The starting design is a 64-residue minibinder with two helices, set against a MarR family transcriptional regulator from Flammeovirgaceae.

Target sequence: MEIEKLLFEVIDFISKSTKENKESVLSEDEFSKLTINQYYYLDLIDRLGKPTFTELAEVLQITKPSVSAIVNKLVDKGYIIKVQSEDDQRSYNLHVTDKGKTIIEAENKIYRAFALHIRNTLNENELTNFSIILEKILKNLPR

Starting design: SFNKEEATILIALFLILKEITEEFIEELEAKGPEEYEDVIDYLKQKAQLHYDAAKQIYEEYLAQ

Structure prediction before any mutation:
Amino acid sequence: MEIEKLLFEVIDFISKSTKENKESVLSEDEFSKLTINQYYYLDLIDRLGKPTFTELAEVLQITKPSVSAIVNKLVDKGYIIKVQSEDDQRSYNLHVTDKGKTIIEAENKIYRAFALHIRNTLNENELTNFSIILEKILKNLPR
Amino acid sequence: SFNKEEATILIALFLILKEITEEFIEELEAKGPEEYEDVIDYLKQKAQLHYDAAKQIYEEYLAQ
């Protein structure tokens, strides 16, 4: 597993666990723009390469109405557009807009810069030890 | 719970991540914050989450 993906998973897990254990004092409207869950869907749509609602529902193993609710919010915000499928006129392919790609790229830039910083700071032995420590931390995270 | 070494490394990682996130926010603000408002707001939320994670790890270490 690449070190940048490992670090992202640790940070994401800790952030989700902390949020789940606290009653939010902020509404979804007050967080204003993009939740971590909405980012996950946006990034997944980009990686899948213009999927349909059905393909997304299958990958995520949730219902089409559940996928539709999140996707429509991303469409309303201008991150996704629906394009009628060439193969089936009642089906739509989901395209990430330039605005949506900017957010995905910003996220990726942060973790790539962080990973480069670590690689440039640590020698080969230190990187090996760092990876072992991160794996130990992951195995001991609360459930 | 975390031992001292584990806590120190995690705290440092989260604070470095916060710093890098804030540098990128500054870059976007310099380009015209109104055009990037959604991205800036999202990244500010991430920077706060990085800080909160570091603080939580530190507090958990002290509590043991």

The binder's first helix lies along a largely hydrophobic surface that includes the target's Ile11, Ile14, Ile110, Phe114, Phe130 and Ile137. Its second helix meets the target's Tyr39 and Ile103 and forms salt bridges with Lys99 and Glu107. Every structure here is predicted, and every outcome comes from scoring a modelled interface, with nothing measured. Each round makes one substitution in the current lead, the best design so far.

## Round 1: position 38

What does glutamine in place of Asp38 do in the second helix? It is predicted to be harmful. The aspartate hydrogen-bonds to the target's Tyr79 and forms a salt bridge with Lys99, whereas the variant cannot be placed reliably. Glutamine is longer and neutral, so losing the charge pair is a plausible cause.

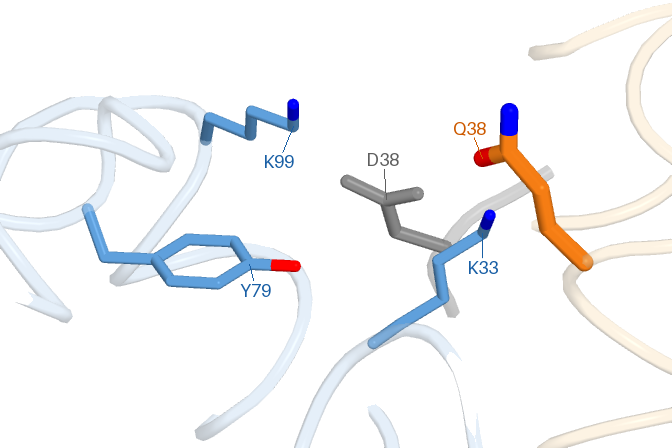
Glutamine (orange) in place of Asp38 (gray), overlaid on the earlier pose, with the target's Lys33, Tyr79 and Lys99 (blue). Here and below, any dashes link polar atoms that lie close in one sampled model; a bond that most other predictions lack is treated as absent in the text.

## Round 2: position 3

How does tyrosine in place of Asn3 fare, in the loop before the first helix? It ranks lower. The asparagine only grazes the target's Lys136, yet with tyrosine the prediction settles on no dependable arrangement. So faint a contact does not explain the result.

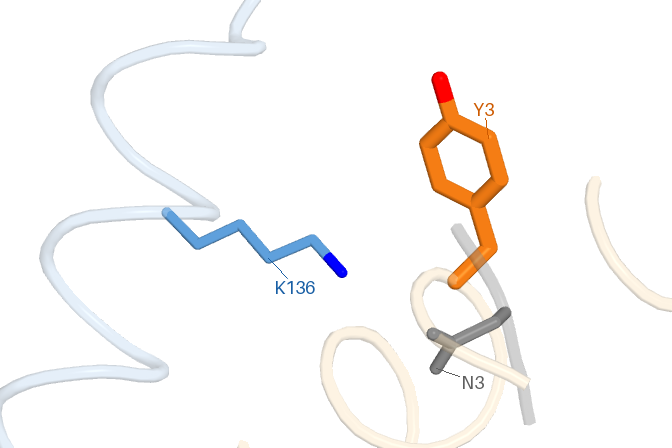
Tyrosine in place of Asn3, overlaid on the earlier pose, with the target's Lys136.

## Round 3: position 56

And lysine in place of Gln56, late in the second helix? This is computed to be unfavorable. The glutamine just brushes the target's Thr18, and the variant's placement is uncertain, leaving no clear structural reason. The starting design remains the current lead.

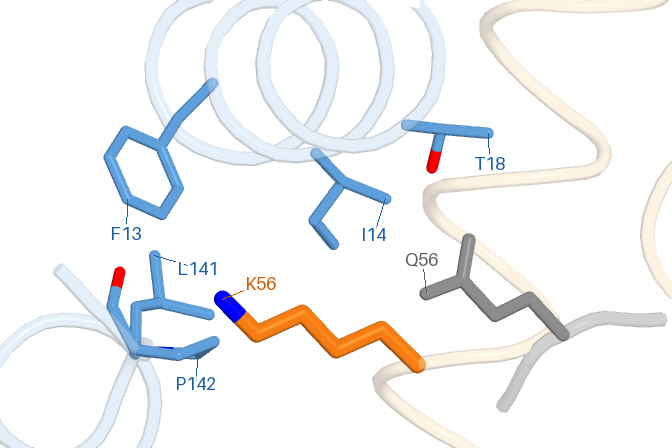
Lysine in place of Gln56, overlaid on the earlier pose, with target residues including Phe13, Ile14 and Thr18.

## Round 4: position 9

What follows from asparagine in place of Ile9, in the first helix? The variant is far superior by the score and becomes the current lead. Isoleucine rests against the target's Phe130 and Ile133, while the polar asparagine keeps only Phe130.

Elsewhere, the binder's Leu49 gains the target's Thr18 and Lys19, and its Ala53 gains Thr18, while its Lys46 stops nestling against Glu107 and Tyr111. The benefit may come from this reseating of the second helix, since the local contacts do not account for it.

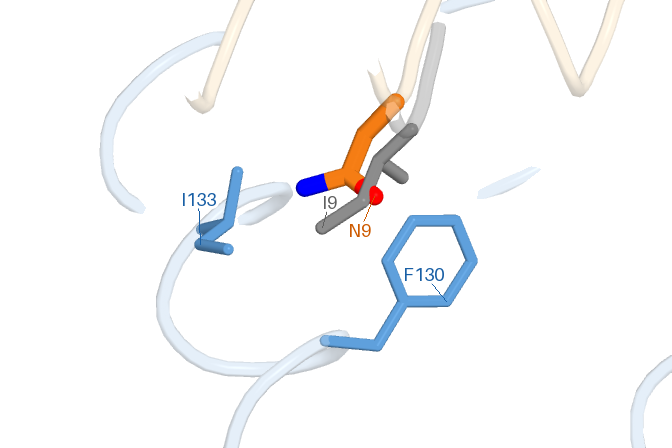
Asparagine in place of Ile9, with the target's Phe130 and Ile133.

## Round 5: position 39

What about threonine in place of Val39, in the second helix? It is predicted to be helpful and is carried forward. Both side chains touch the target's Ile103. The binder's Tyr36 picks up the target's Thr102, while its Asn9 lets go of Phe130. Threonine keeps valine's branched shape and adds a hydroxyl, but no new hydrogen bond to the target appears, so the reason is unclear.

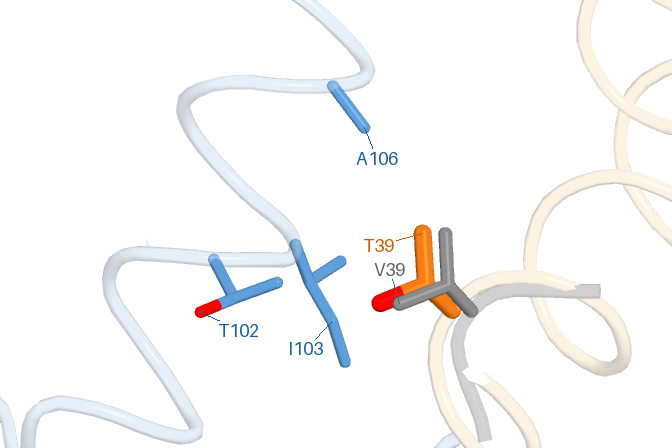
Threonine in place of Val39, with the target's Thr102, Ile103 and Ala106.

## Round 6: position 53

Further along that helix, how does threonine in place of Ala53 compare? It ranks higher and joins the current lead. Alanine reaches only the target's Thr18. Threonine keeps that contact, adds a hydrogen bond to it and extends to Ile14, while the binder's Asn9 regains Phe130. A compact side chain with both a methyl and a hydroxyl seems well matched to this partly polar patch.

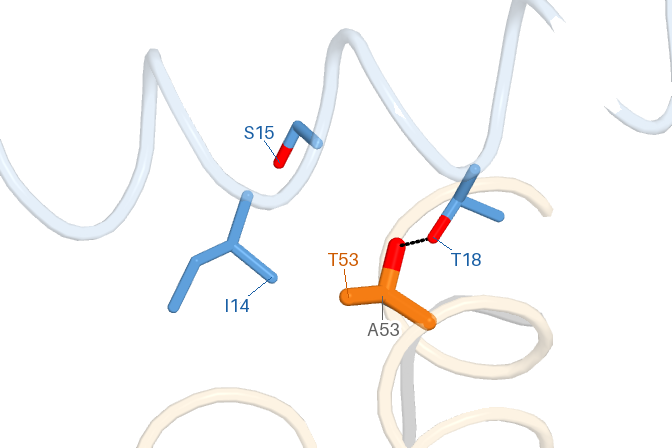
Threonine in place of Ala53, with the target's Ile14, Ser15 and Thr18.

## Round 7: position 20

What happens with valine in place of Ile20, in the first helix? It is computed to be strongly unfavorable. The isoleucine sits against the target's Ala113 and Phe114, and the valine variant yields no trustworthy complex. Valine is only one carbon smaller, which suggests that this hydrophobic spot needs the extra reach.

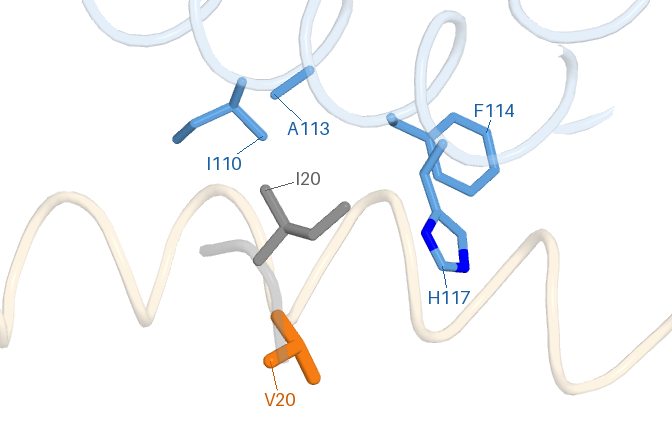
Valine in place of Ile20, overlaid on the earlier pose, with the target's Ile110, Ala113, Phe114 and His117.

## Round 8: position 43

How does phenylalanine in place of Leu43 do in the second helix? It is far inferior by the score. Leucine touches the target's Ile110, and the ring adds Ala106 and Glu107. The binder's Ile57 also gains the target's Ile14, while its Phe24 loses Lys109. Touching more is evidently no guarantee of a better prediction: the ring may crowd the space between the helices and the target.

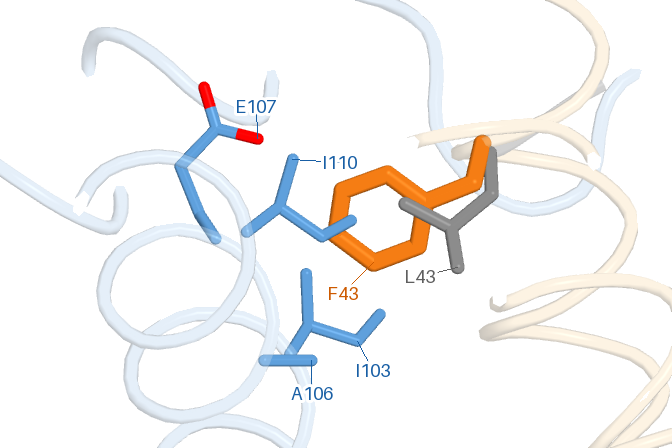
Phenylalanine in place of Leu43, with the target's Ile103, Ala106, Glu107 and Ile110.

## Round 9: position 14

What is the effect of lysine in place of Phe14, in the first helix? It is predicted to be very harmful. The ring covers the target's Ile11 and Ile14. Lysine keeps Ile11 and hydrogen-bonds to Ser15, but gives up Ile14.

Farther off, the binder gains a contact with the target's Tyr111 and a hydrogen bond to the Thr18 backbone, but loses contacts with Phe130, Lys33 and Ile103. A flexible, charged chain is probably a poor replacement for a broad hydrophobic face.

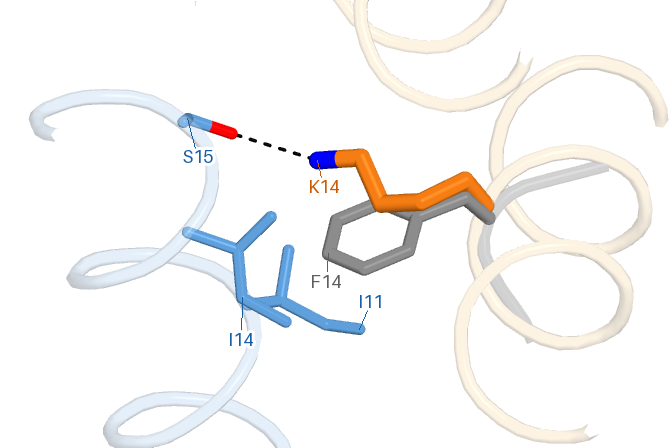
Lysine in place of Phe14, with the target's Ile11, Ile14 and Ser15.

## Round 10: position 6

Where does tyrosine in place of Glu6, early in the first helix, leave the design? It ranks much lower. Glutamate lies against the target's Ile137, and tyrosine reaches Ile133 as well. However, the binder shifts on the target, and its Leu49 loses Lys19. Making room for the ring may disturb the fit elsewhere.

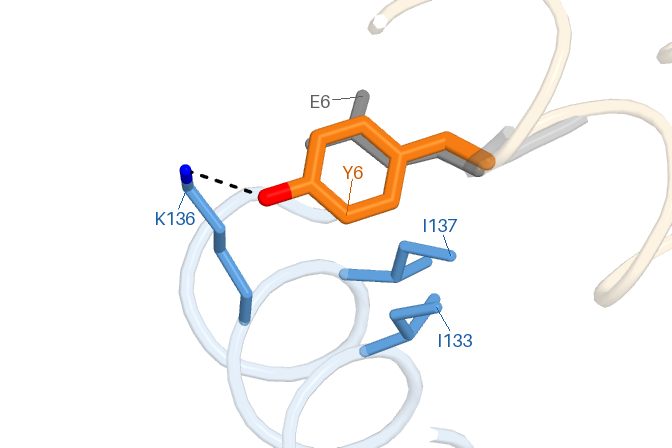
Tyrosine in place of Glu6, the old binder overlaid on the new pose, with the target's Ile133, Lys136 and Ile137.

## Round 11: position 2

And isoleucine in place of Phe2, in the opening loop? This is computed to be highly unfavorable. The phenylalanine only skims the target's Ile14 and Ile137, yet the variant has no reliable placement. Such light contacts do not explain so large a drop.

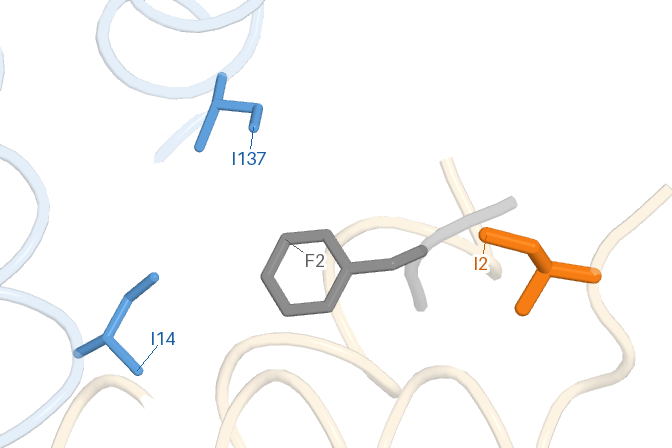
Isoleucine in place of Phe2, overlaid on the earlier pose, with the target's Ile14 and Ile137.

## Round 12: position 17

What comes of isoleucine in place of Leu17, midway along the first helix? It is superior by the score, and the variant becomes the current lead. Leucine meets the target's Ile11 and Phe114, and isoleucine keeps both while adding Ile110 and Tyr111. The two are isomers, so the gain probably reflects shape, with branching nearer the backbone filling this hydrophobic pocket better.

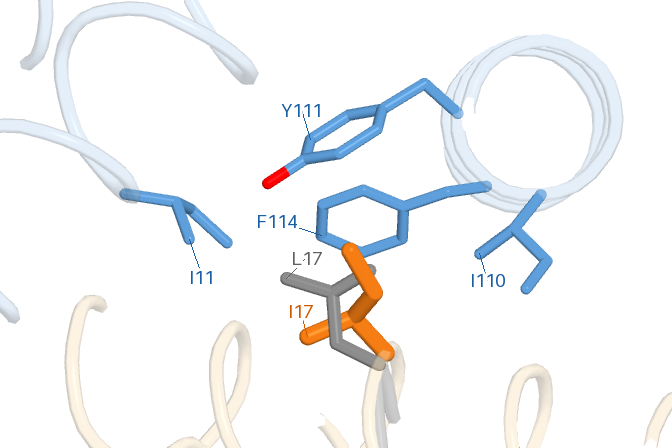
Isoleucine in place of Leu17, with the target's Ile11, Ile110, Tyr111 and Phe114.

## Round 13: position 36

How does isoleucine in place of Tyr36 fare, near the start of the second helix? It ranks far lower. The tyrosine leans on the target's Thr102, and without it the complex cannot be modelled with confidence. The shorter side chain may fail to span the gap, though no dependable structure shows this.

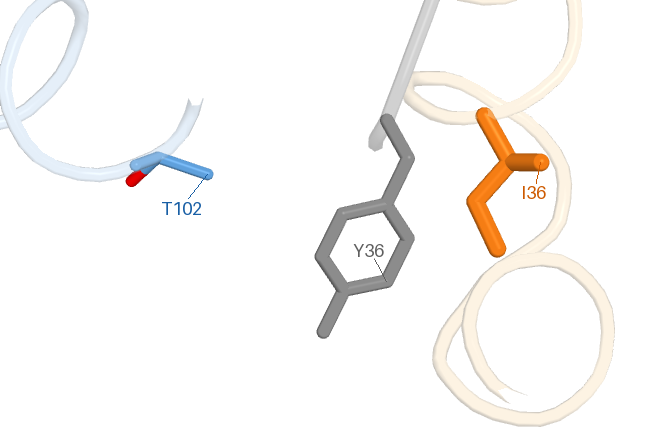
Isoleucine in place of Tyr36, overlaid on the earlier pose, with the target's Thr102.

## Round 14: position 16

What does glutamine in place of Ile16 do in the first helix? It is predicted to be severely harmful. Isoleucine lies against the target's Phe114 and His117, whereas glutamine holds no consistent contact. The binder moves and also loses contacts with the target's Phe130, Ile110 and Lys33. These rings appear to need a nonpolar partner.

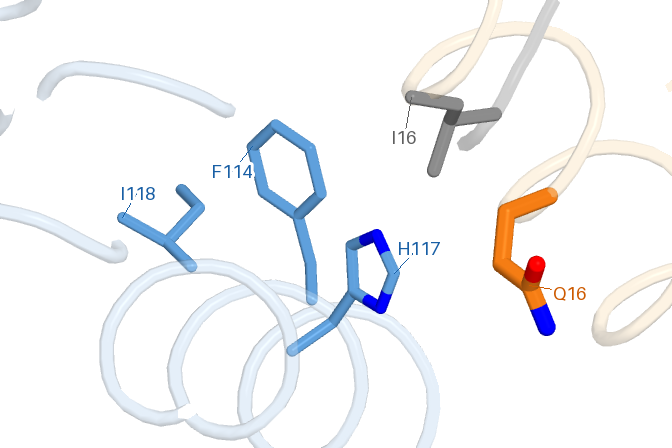
Glutamine in place of Ile16, with the target's Phe114, His117 and Ile118.

## Round 15: position 17

What about methionine in place of Ile17? It is inferior by the score. Methionine retains the target's Ile11, Tyr111 and Phe114 but misses Ile110. The binder's Leu13 trades the target's Phe130 for Ile11, its Phe14 loses Ser15, and its Ile16 loses His117. Leucine also lacked Ile110 in the lead that isoleucine displaced, so the branch that reaches it may be what matters.

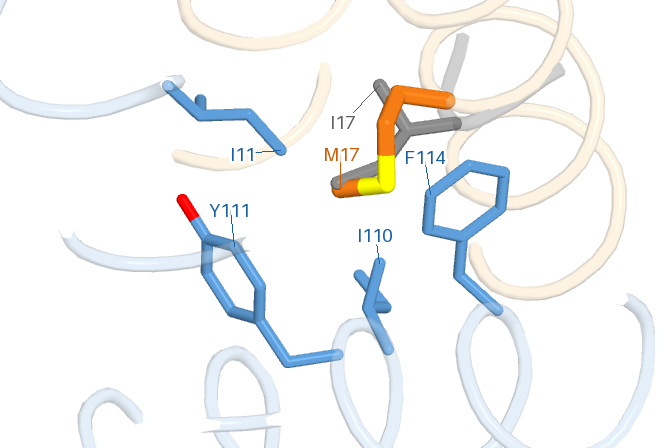
Methionine in place of Ile17, with the target's Ile11, Ile110, Tyr111 and Phe114.

## Round 16: position 53

How does tyrosine in place of Thr53 compare? It is computed to be strongly unfavorable. Both residues touch the target's Ile14, Ser15 and Thr18, but the hydrogen bond moves from Thr18 to Ser15. The binder's Leu10 loses the target's Ile14, and its Phe14 and Leu49 lose Ser15, although its Leu13 gains Ile11. The ring probably displaces its neighbors, in a space where alanine seems too small and threonine fits.

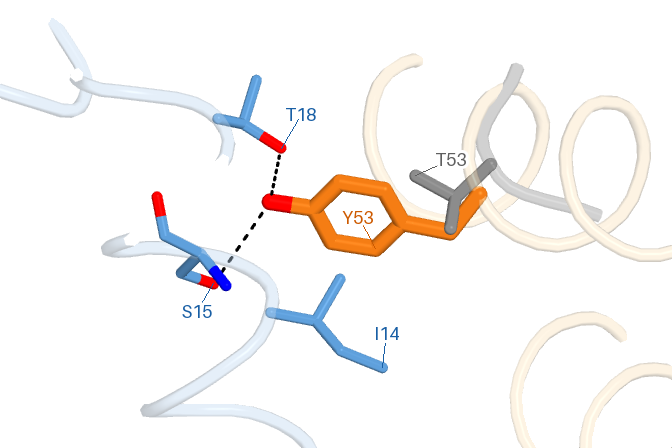
Tyrosine in place of Thr53, with the target's Ile14, Ser15 and Thr18.

## Round 17: position 14

What happens with leucine in place of Phe14? It ranks lower. Phenylalanine now spans the target's Ile11, Ile14 and Ser15, while leucine holds only Ile11. The binder's Glu6 and Leu10 also lose the target's Ile137, and its Asn9 loses Phe130. Both leucine and lysine give up Ile14, which suggests that the ring's breadth matters as well as its hydrophobicity.

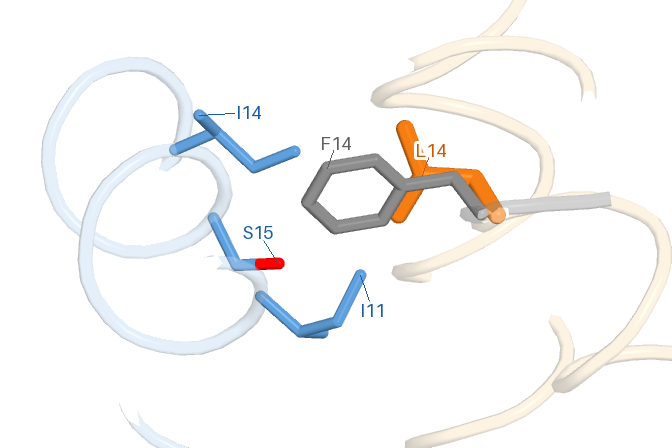
Leucine in place of Phe14, with the target's Ile11, Ile14 and Ser15.

## Round 18: position 16

And leucine in place of Ile16? It is predicted to be harmless, ranking about level, and the current lead keeps isoleucine. Leucine preserves the contacts with the target's Phe114 and His117, though the binder's Asn9 loses Phe130. Set beside glutamine, this suggests that nonpolar character matters more here than exact branching.

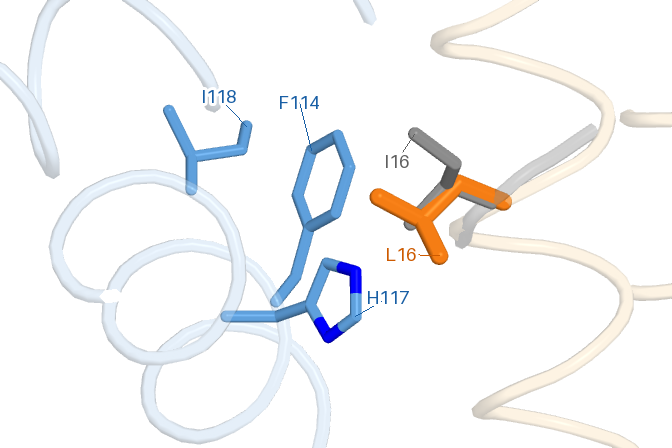
Leucine in place of Ile16, with the target's Phe114, His117 and Ile118.

## What the target wants

The best design overall comes from round 12 and carries Asn9, Ile17, Thr39 and Thr53. It ranks far higher than the start, and its interface is predicted with confidence.

Final design: SFNKEEATNLIALFLIIKEITEEFIEELEAKGPEEYEDTIDYLKQKAQLHYDTAKQIYEEYLAQ

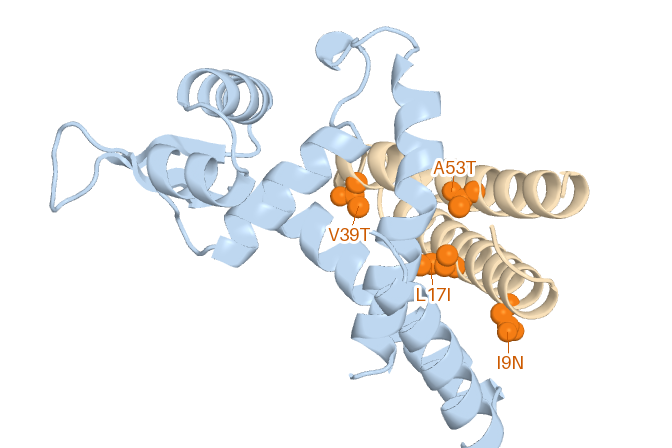
The whole final complex, with the target pale blue, the binder pale orange and the side chains that differ from the start as orange spheres.

The predictions favor a closely fitted hydrophobic face on the binder's first helix. That means phenylalanine at 14 over the target's Ile11 and Ile14, isoleucine or leucine at 16 against Phe114 and His117, isoleucine at 17 reaching Ile110, and isoleucine at 20 against Ala113 and Phe114. Asparagine is favored over isoleucine at 9, perhaps indirectly.

On the second helix, they favor compact threonines at 39 and 53, the latter hydrogen-bonded to the target's Thr18. They also favor keeping aspartate at 38 for Lys99 and Tyr79, tyrosine at 36 for Thr102, and leucine at 43 for Ile110.

The predictions argue against polar or charged side chains at binder positions 14 and 16, smaller ones at 14 and 20, and aromatic rings at 6, 43 and 53, even when these add contacts. They also favor leaving the binder's Phe2, Asn3 and Gln56 alone, since a light contact does not make a position free to change.